# Designing a nanobody against a mycobacterial monooxygenase

A tyrosine, with its broad aromatic ring, stands out on a helical stretch of the antibiotic biosynthesis monooxygenase from Mycobacteriaceae. Beside these helices run a short loop and a strand, and together they form the site considered here. The binder is a nanobody (VHH) of 116 residues. All structures and outcomes below are computed, and none rests on a binding measurement.

Target sequence: MAHIVVISRIQVKHGQREAALEALREEIEASHHEDGVVKFALHEDPEDALKLLMVEVYRAEEDIDSHYKQPYFLELVNRMGELFDGLPTADRFVGLPFGDPAKGQLA

Starting nanobody: EVKLVESGGGLVQPGGSLRLSCAASGSISNFAIMGWYRQTPGKQRDLVADIFSDGDTNYGDSVKGRFTISRDNTKNTVYLQMNSLKPEDTAVYYCYGLERYRGGYWGQGTQVTVSS

Here is the predicted structure of the unmutated complex.
């Protein structure tokens, strides 16, 4: 069964970078304990440190729903208006089975 | 793009009731979670209640037993029934939703004031 890849785009408010990174660090560390979260990796735009990208890989669709029910995720939702400029966006994808799995699949 | 519009706020005496509505401009069938947060001046938004697509609900500790969240997918609307209101419930109430493919949406907020 193919894993689900989610690309989440986050724009941090000016002046809120340290607070946003701390909140995201807490979410990331907690998310790494979820069996259904295969990858959860934060990146920044090298040209704009307020523009962030989360690359997420889930075992199945229900693991995304389970992630949305976690208290640390809901705490981040509670702070989105304080920390982020606009709401994060997300798009879902499934891996195609091309090439060497070690290089062609994110997990 | 979906817009969320809150209504039903107002002034009410302690012990009274209000029903908030959050109407979406499109189908809410793709929303994994919808709910309500509230904010008092100078504070962060606090969870009031959420409802998940499978019908599961989640409530903030201070509102358990007094507030009830529900959703009506045919009307694309989420409701918050607020009973036994207290002055501490005074806040701006924001509807929110998390759409599976598009991320999150906040409404503009509706004021609830509980005062004698």

Residues are numbered sequentially along each chain, not by an antibody scheme. Every mutation is in the binder, and each design is made from and compared with the baseline, the best design so far. The first baseline is the starting nanobody, which the prediction cannot place reliably on the target.

Design 1. Y105M, in CDR3, leaves the predicted hold on the target about as it was. The flexible methionine that replaces the aromatic ring only grazes L87 in the target's loop. The tyrosine's contacts are unknown because the starting placement is uncertain, so the two side chains cannot be compared directly. The mutation is not kept.

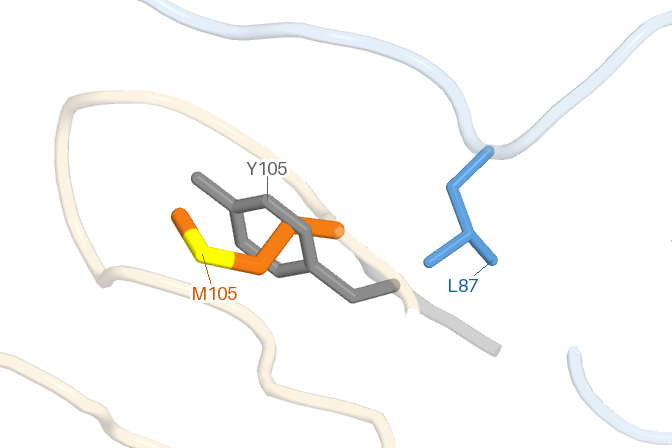
Y105M near target L87, with the old side chain in gray, the new one in orange and target residues in blue. Dashes in these pictures mark polar contacts in a single prediction; some don't hold up in repeat predictions, and the text doesn't count them.

Design 2. When D50N + L98F + Y101S + R102Q is applied, binding is predicted to strengthen. The binder now takes up a defined position. In CDR3, F98 nestles among target Y68, F73, V77, M80, L87 and P88, a largely nonpolar patch that suits a phenyl ring. S101 hydrogen-bonds to target R92, including a link between their backbones, and the backbone of Q102 pairs with that of target A90. N50, in CDR2, only brushes target L74. Nonpolar burial and pairing with the strand could both help, but no single mutation can be credited. All four enter the baseline.

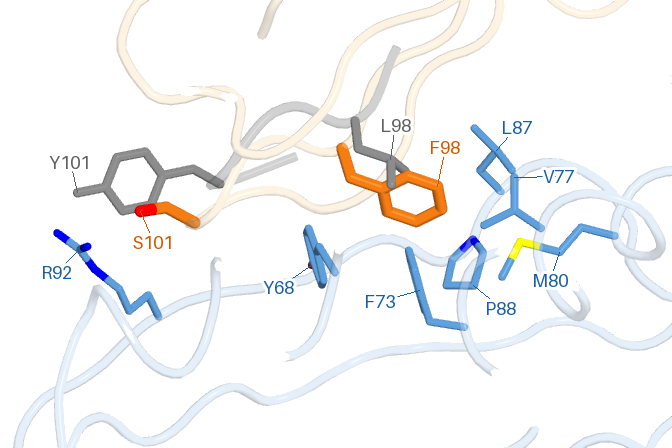
L98F and Y101S with target Y68, F73, V77, M80, L87, P88 and R92.

Design 3. The A32Q variant is predicted to be a weaker binder than the baseline. A32, in CDR1, rests its methyl group against target Y68, whereas with glutamine the binder can no longer be placed reliably. A longer, polar side chain probably does not fit so close to the ring. Alanine stays.

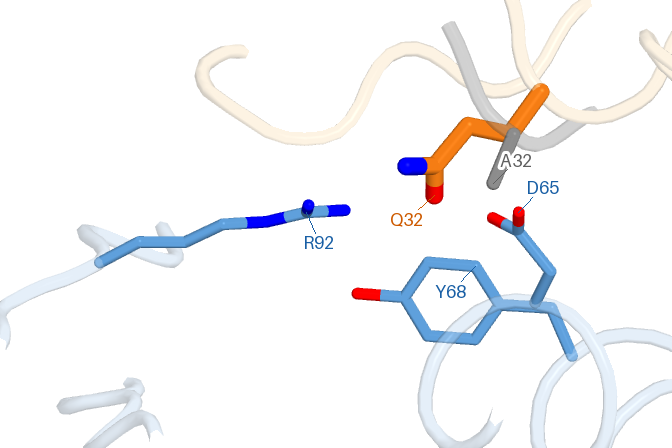
A32Q with target D65, Y68 and R92.

Design 4. In this binder, I33L boosts predicted binding. The isoleucine in CDR1 lies against target Y68, while leucine, its isomer, makes lighter contact spread over Y68, F73 and L74. Elsewhere, binder S101 settles against target R92. Leucine may accommodate the neighboring side chains better, although the contacts give no clear reason for the gain. I33L is carried forward.

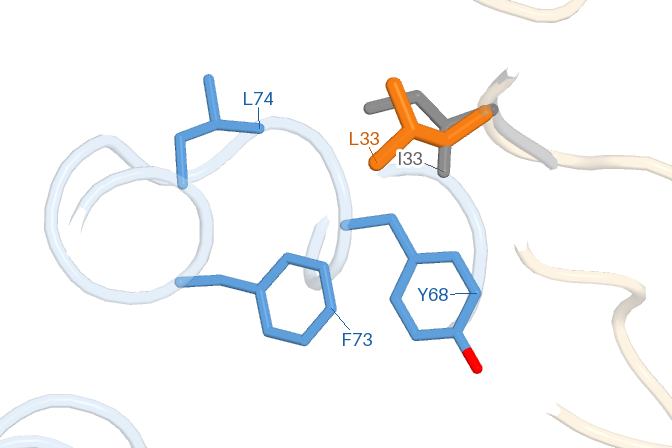
I33L with target Y68, F73 and L74.

Design 5. For D56Y, the predicted effect is an impairment. D56, in CDR2, forms a salt bridge with target K69. Tyrosine removes the negative charge and adds bulk, and the binder's placement becomes uncertain. The lost charge pair is a likely cause, and aspartate is retained.

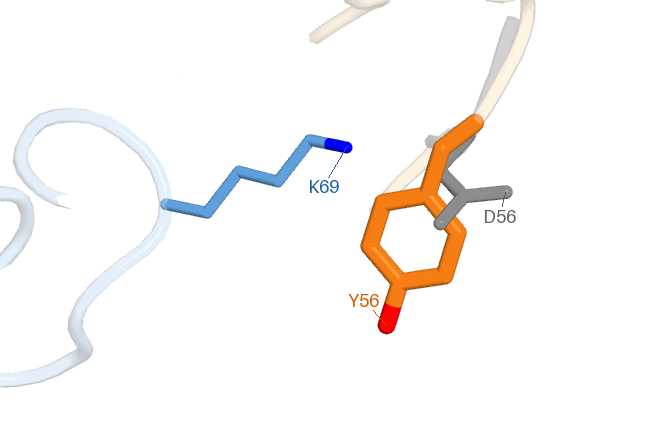
D56Y with target K69.

Design 6. S101V leaves the modelled hold on the target looser. Serine and valine both lie against target R92 at this CDR3 position, but valine has no hydroxyl to offer the polar arginine. Binder S53 also loses its hydrogen bond to target D65, suggesting that the branched side chain shifts the fit more widely. Serine stays.

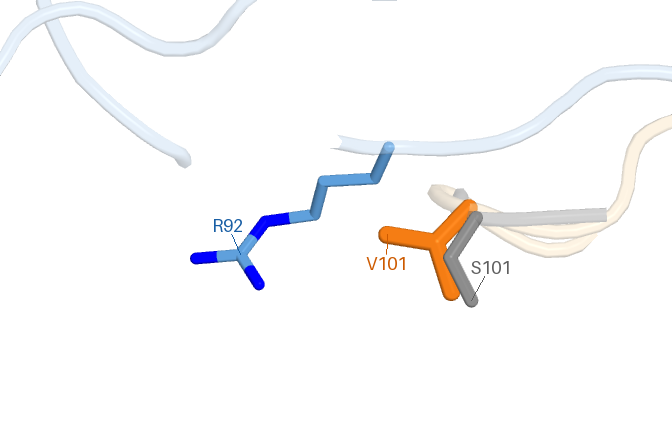
S101V with target R92.

Design 7. When L33V is applied, predicted binding persists roughly unchanged. Valine trades leucine's light touch on target Y68, F73 and L74 for firmer contact with Y68 alone, and binder framework residue Y37 gains a hydrogen bond to the backbone of L74. The position appears to tolerate a smaller aliphatic residue, though the contacts do not show why valine matches leucine when isoleucine does not. The baseline keeps leucine.

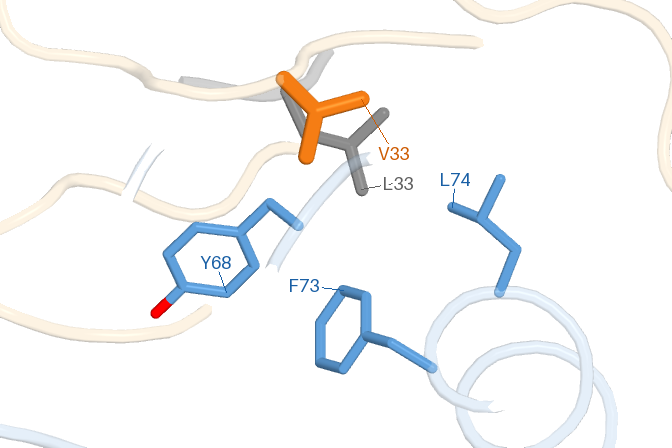
L33V with target Y68, F73 and L74.

Design 8. The Y96D variant is expected to bind more weakly than the baseline. Y96, at the base of CDR3, covers target V77, whereas the short, charged aspartate makes no lasting contact. The bond from binder S53 to target D65 is lost, and binder R100 comes up against target R92, bringing positive charges together. Uncovering a nonpolar surface probably accounts for part of the loss. Y96D is discarded.

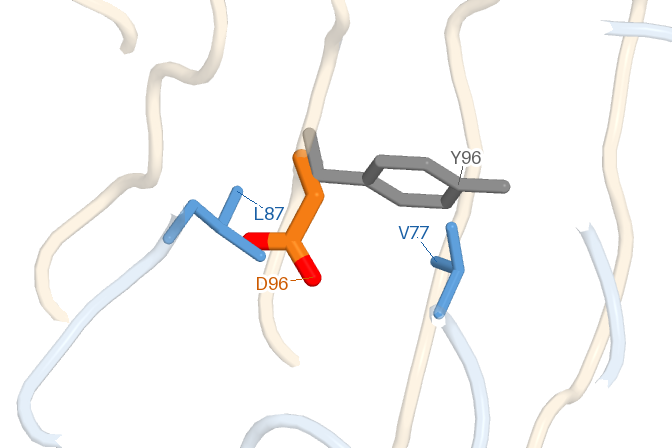
Y96D with target V77 and L87.

Design 9. In this binder, F52D sharply reduces predicted binding. F52, in CDR2, lies against target K69 and L74, and with aspartate there is no reliable placement. A nearby lysine might seem to invite an acid, but lysine also has a long hydrocarbon stem. That stem and the leucine appear better served by a nonpolar ring, so phenylalanine remains.

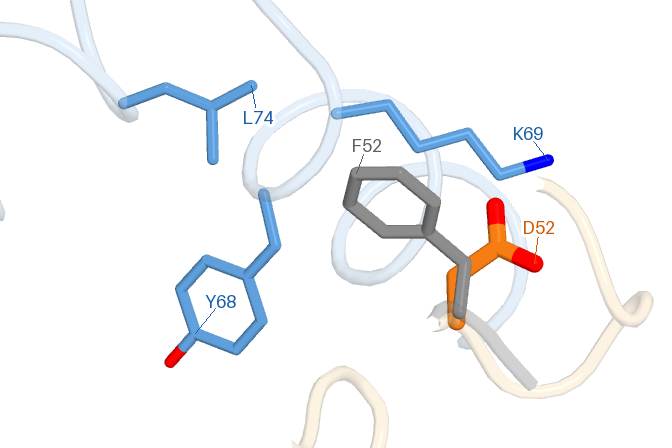
F52D with target Y68, K69 and L74.

Design 10. For Y105M on the present baseline, the predicted effect is a large improvement. Methionine, like the tyrosine it replaces, only skims target L87, and the contacts that change lie elsewhere. Binder Y96 now reaches L87, and binder S101 exchanges its packing against target R92 for a hydrogen bond, while binder Q44 loses a hydrogen bond to target E82. The slimmer side chain may let CDR3 settle more favorably. The same mutation made little difference in design 1, which shows how much an effect can depend on the rest of the binder. Y105M joins the baseline.

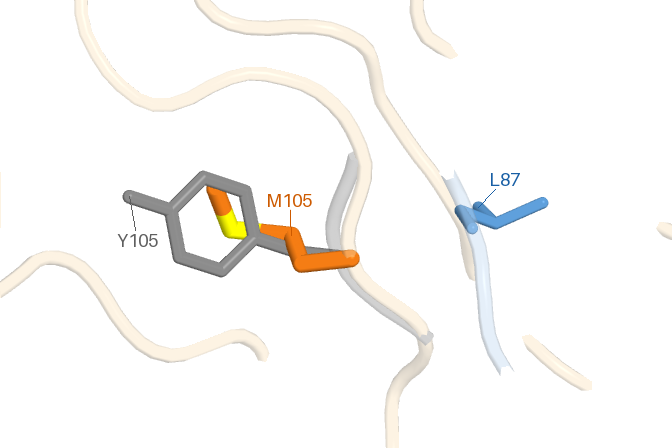
Y105M with target L87.

Design 11. G104E leaves the predicted hold on the target far looser. G104, in CDR3, forms a backbone hydrogen bond with target P88, and glutamate leaves the binder without a dependable position. Glycine permits close approach and unusual backbone angles, either of which may be needed here, and a charge is poorly matched to the nonpolar L87 and P88. Glycine is kept.

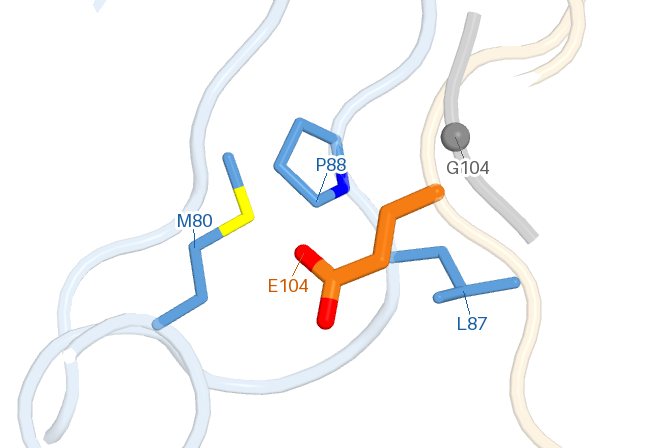
G104E with target M80, L87 and P88.

Design 12. When D56W is applied, binding is predicted to weaken greatly. Aspartate both touches target K69 and pairs with its charge, while tryptophan, despite its size, keeps no consistent contact with the target. Taken with D56Y, this suggests that aromatic surface cannot stand in for the salt bridge. The baseline is unchanged.

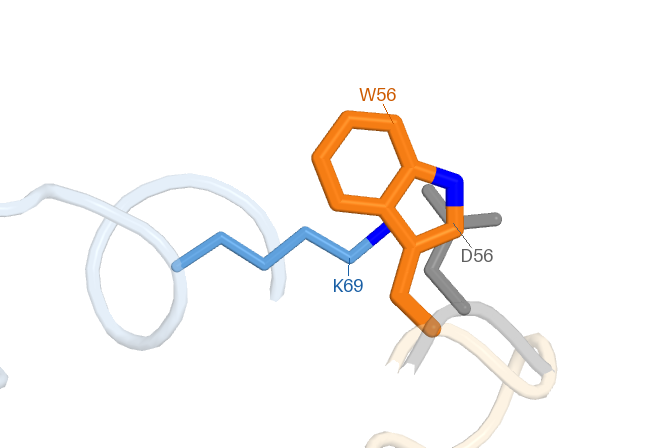
D56W with target K69.

Design 13. The L33F variant is computed to be a much weaker binder than the baseline. Leucine here rests on target Y68, and phenylalanine extends that contact to F73 and L74. However, binder A32 and S53 both lose their contacts with target D65, and binder Y37 loses its hydrogen bond to target N78. Binder R100 meanwhile moves against target R92 and forms a backbone hydrogen bond with it. The ring probably acts as a wedge, gaining local contact at the expense of the surrounding fit. Leucine stays.

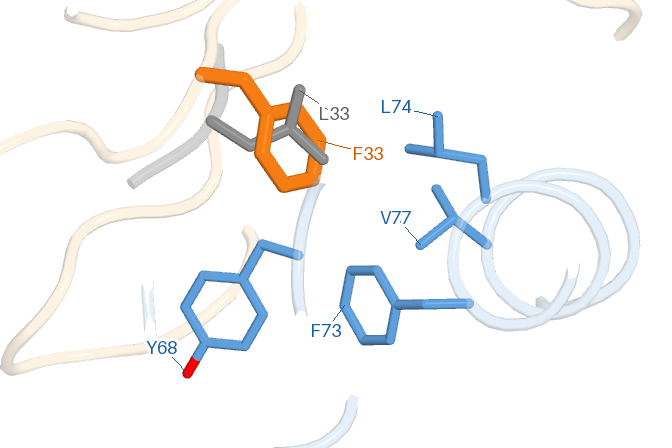
L33F with target Y68, F73, L74 and V77.

Design 14. In this binder, D56T + S101R + Q102R + M105Y greatly reduces predicted binding. The complex can no longer be modelled with confidence. In the baseline, these positions supply the salt bridge to target K69, the hydrogen bond to R92, the backbone pairing with A90 and a light touch on L87. The new arginines may be repelled by R92, and M105Y reverses an earlier gain, but the individual effects cannot be separated. None is kept.

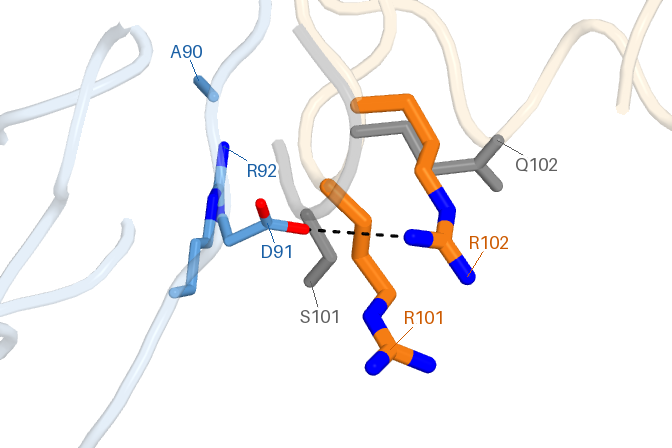
S101R and Q102R with target A90, D91 and R92.

Design 15. For Y96T, the predicted effect is a severe impairment. Tyrosine spans target V77 and L87, whereas threonine gives up V77 and scarcely reaches L87. Since a neutral replacement fares poorly just as aspartate did, the missing ring is a likelier explanation than charge alone. Tyrosine remains.

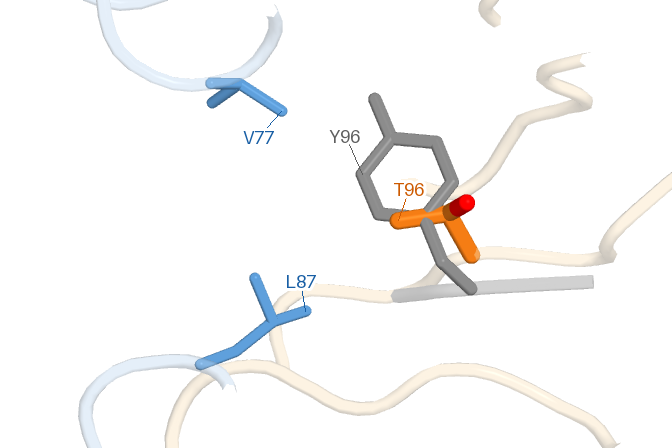
Y96T with target V77 and L87.

Design 16. F52Y leaves the modelled hold on the target much looser. Tyrosine preserves the contact with target K69 but loses L74, and binder Q44 parts from target E82. The added hydroxyl may displace the ring from its nonpolar seat. Both replacements tried here are more polar than phenylalanine, and neither is kept.

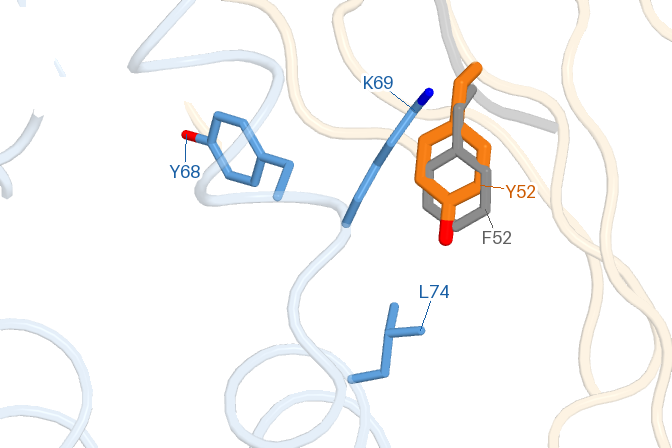
F52Y with target Y68, K69 and L74.

The best design overall is design 10, which carries I33L + D50N + L98F + Y101S + R102Q + Y105M. It is predicted to bind far better than the starting nanobody, and its interface is modelled with confidence.

Final nanobody: EVKLVESGGGLVQPGGSLRLSCAASGSISNFALMGWYRQTPGKQRDLVANIFSDGDTNYGDSVKGRFTISRDNTKNTVYLQMNSLKPEDTAVYYCYGFERSQGGMWGQGTQVTVSS

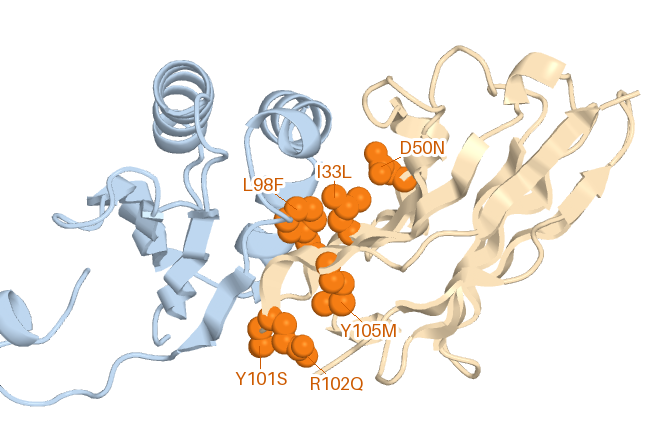
The final complex, with the target in pale blue, the binder in pale orange and the side chains that differ from the start as orange spheres.

The predictions favor a binder that covers the target's nonpolar center with rings of the right size. Binder F98 sits among Y68, F73, V77, M80 and L87, though it was never tested alone. Binder Y96 spans V77 and L87, and F52 lies across K69 and L74. Beside target Y68, the preference is for alanine at binder position 32 and leucine or valine at 33.

Around this center, the predictions favor matched polar partners. Binder D54 and D56 pair with target K69, R100 with E61 and D65, S53 with D65, and Y37 with N78. Along the target's loop and strand, binder G104 and Q102 make backbone bonds to P88 and A90, and a small polar S101 meets R92. Once these CDR3 contacts are in place, methionine is preferred to tyrosine at 105. The changes to avoid are added bulk at binder positions 32 and 104, an aromatic ring at 33, polarity at 52, valine at 101, loss of the acid at 56 and loss of the ring at 96.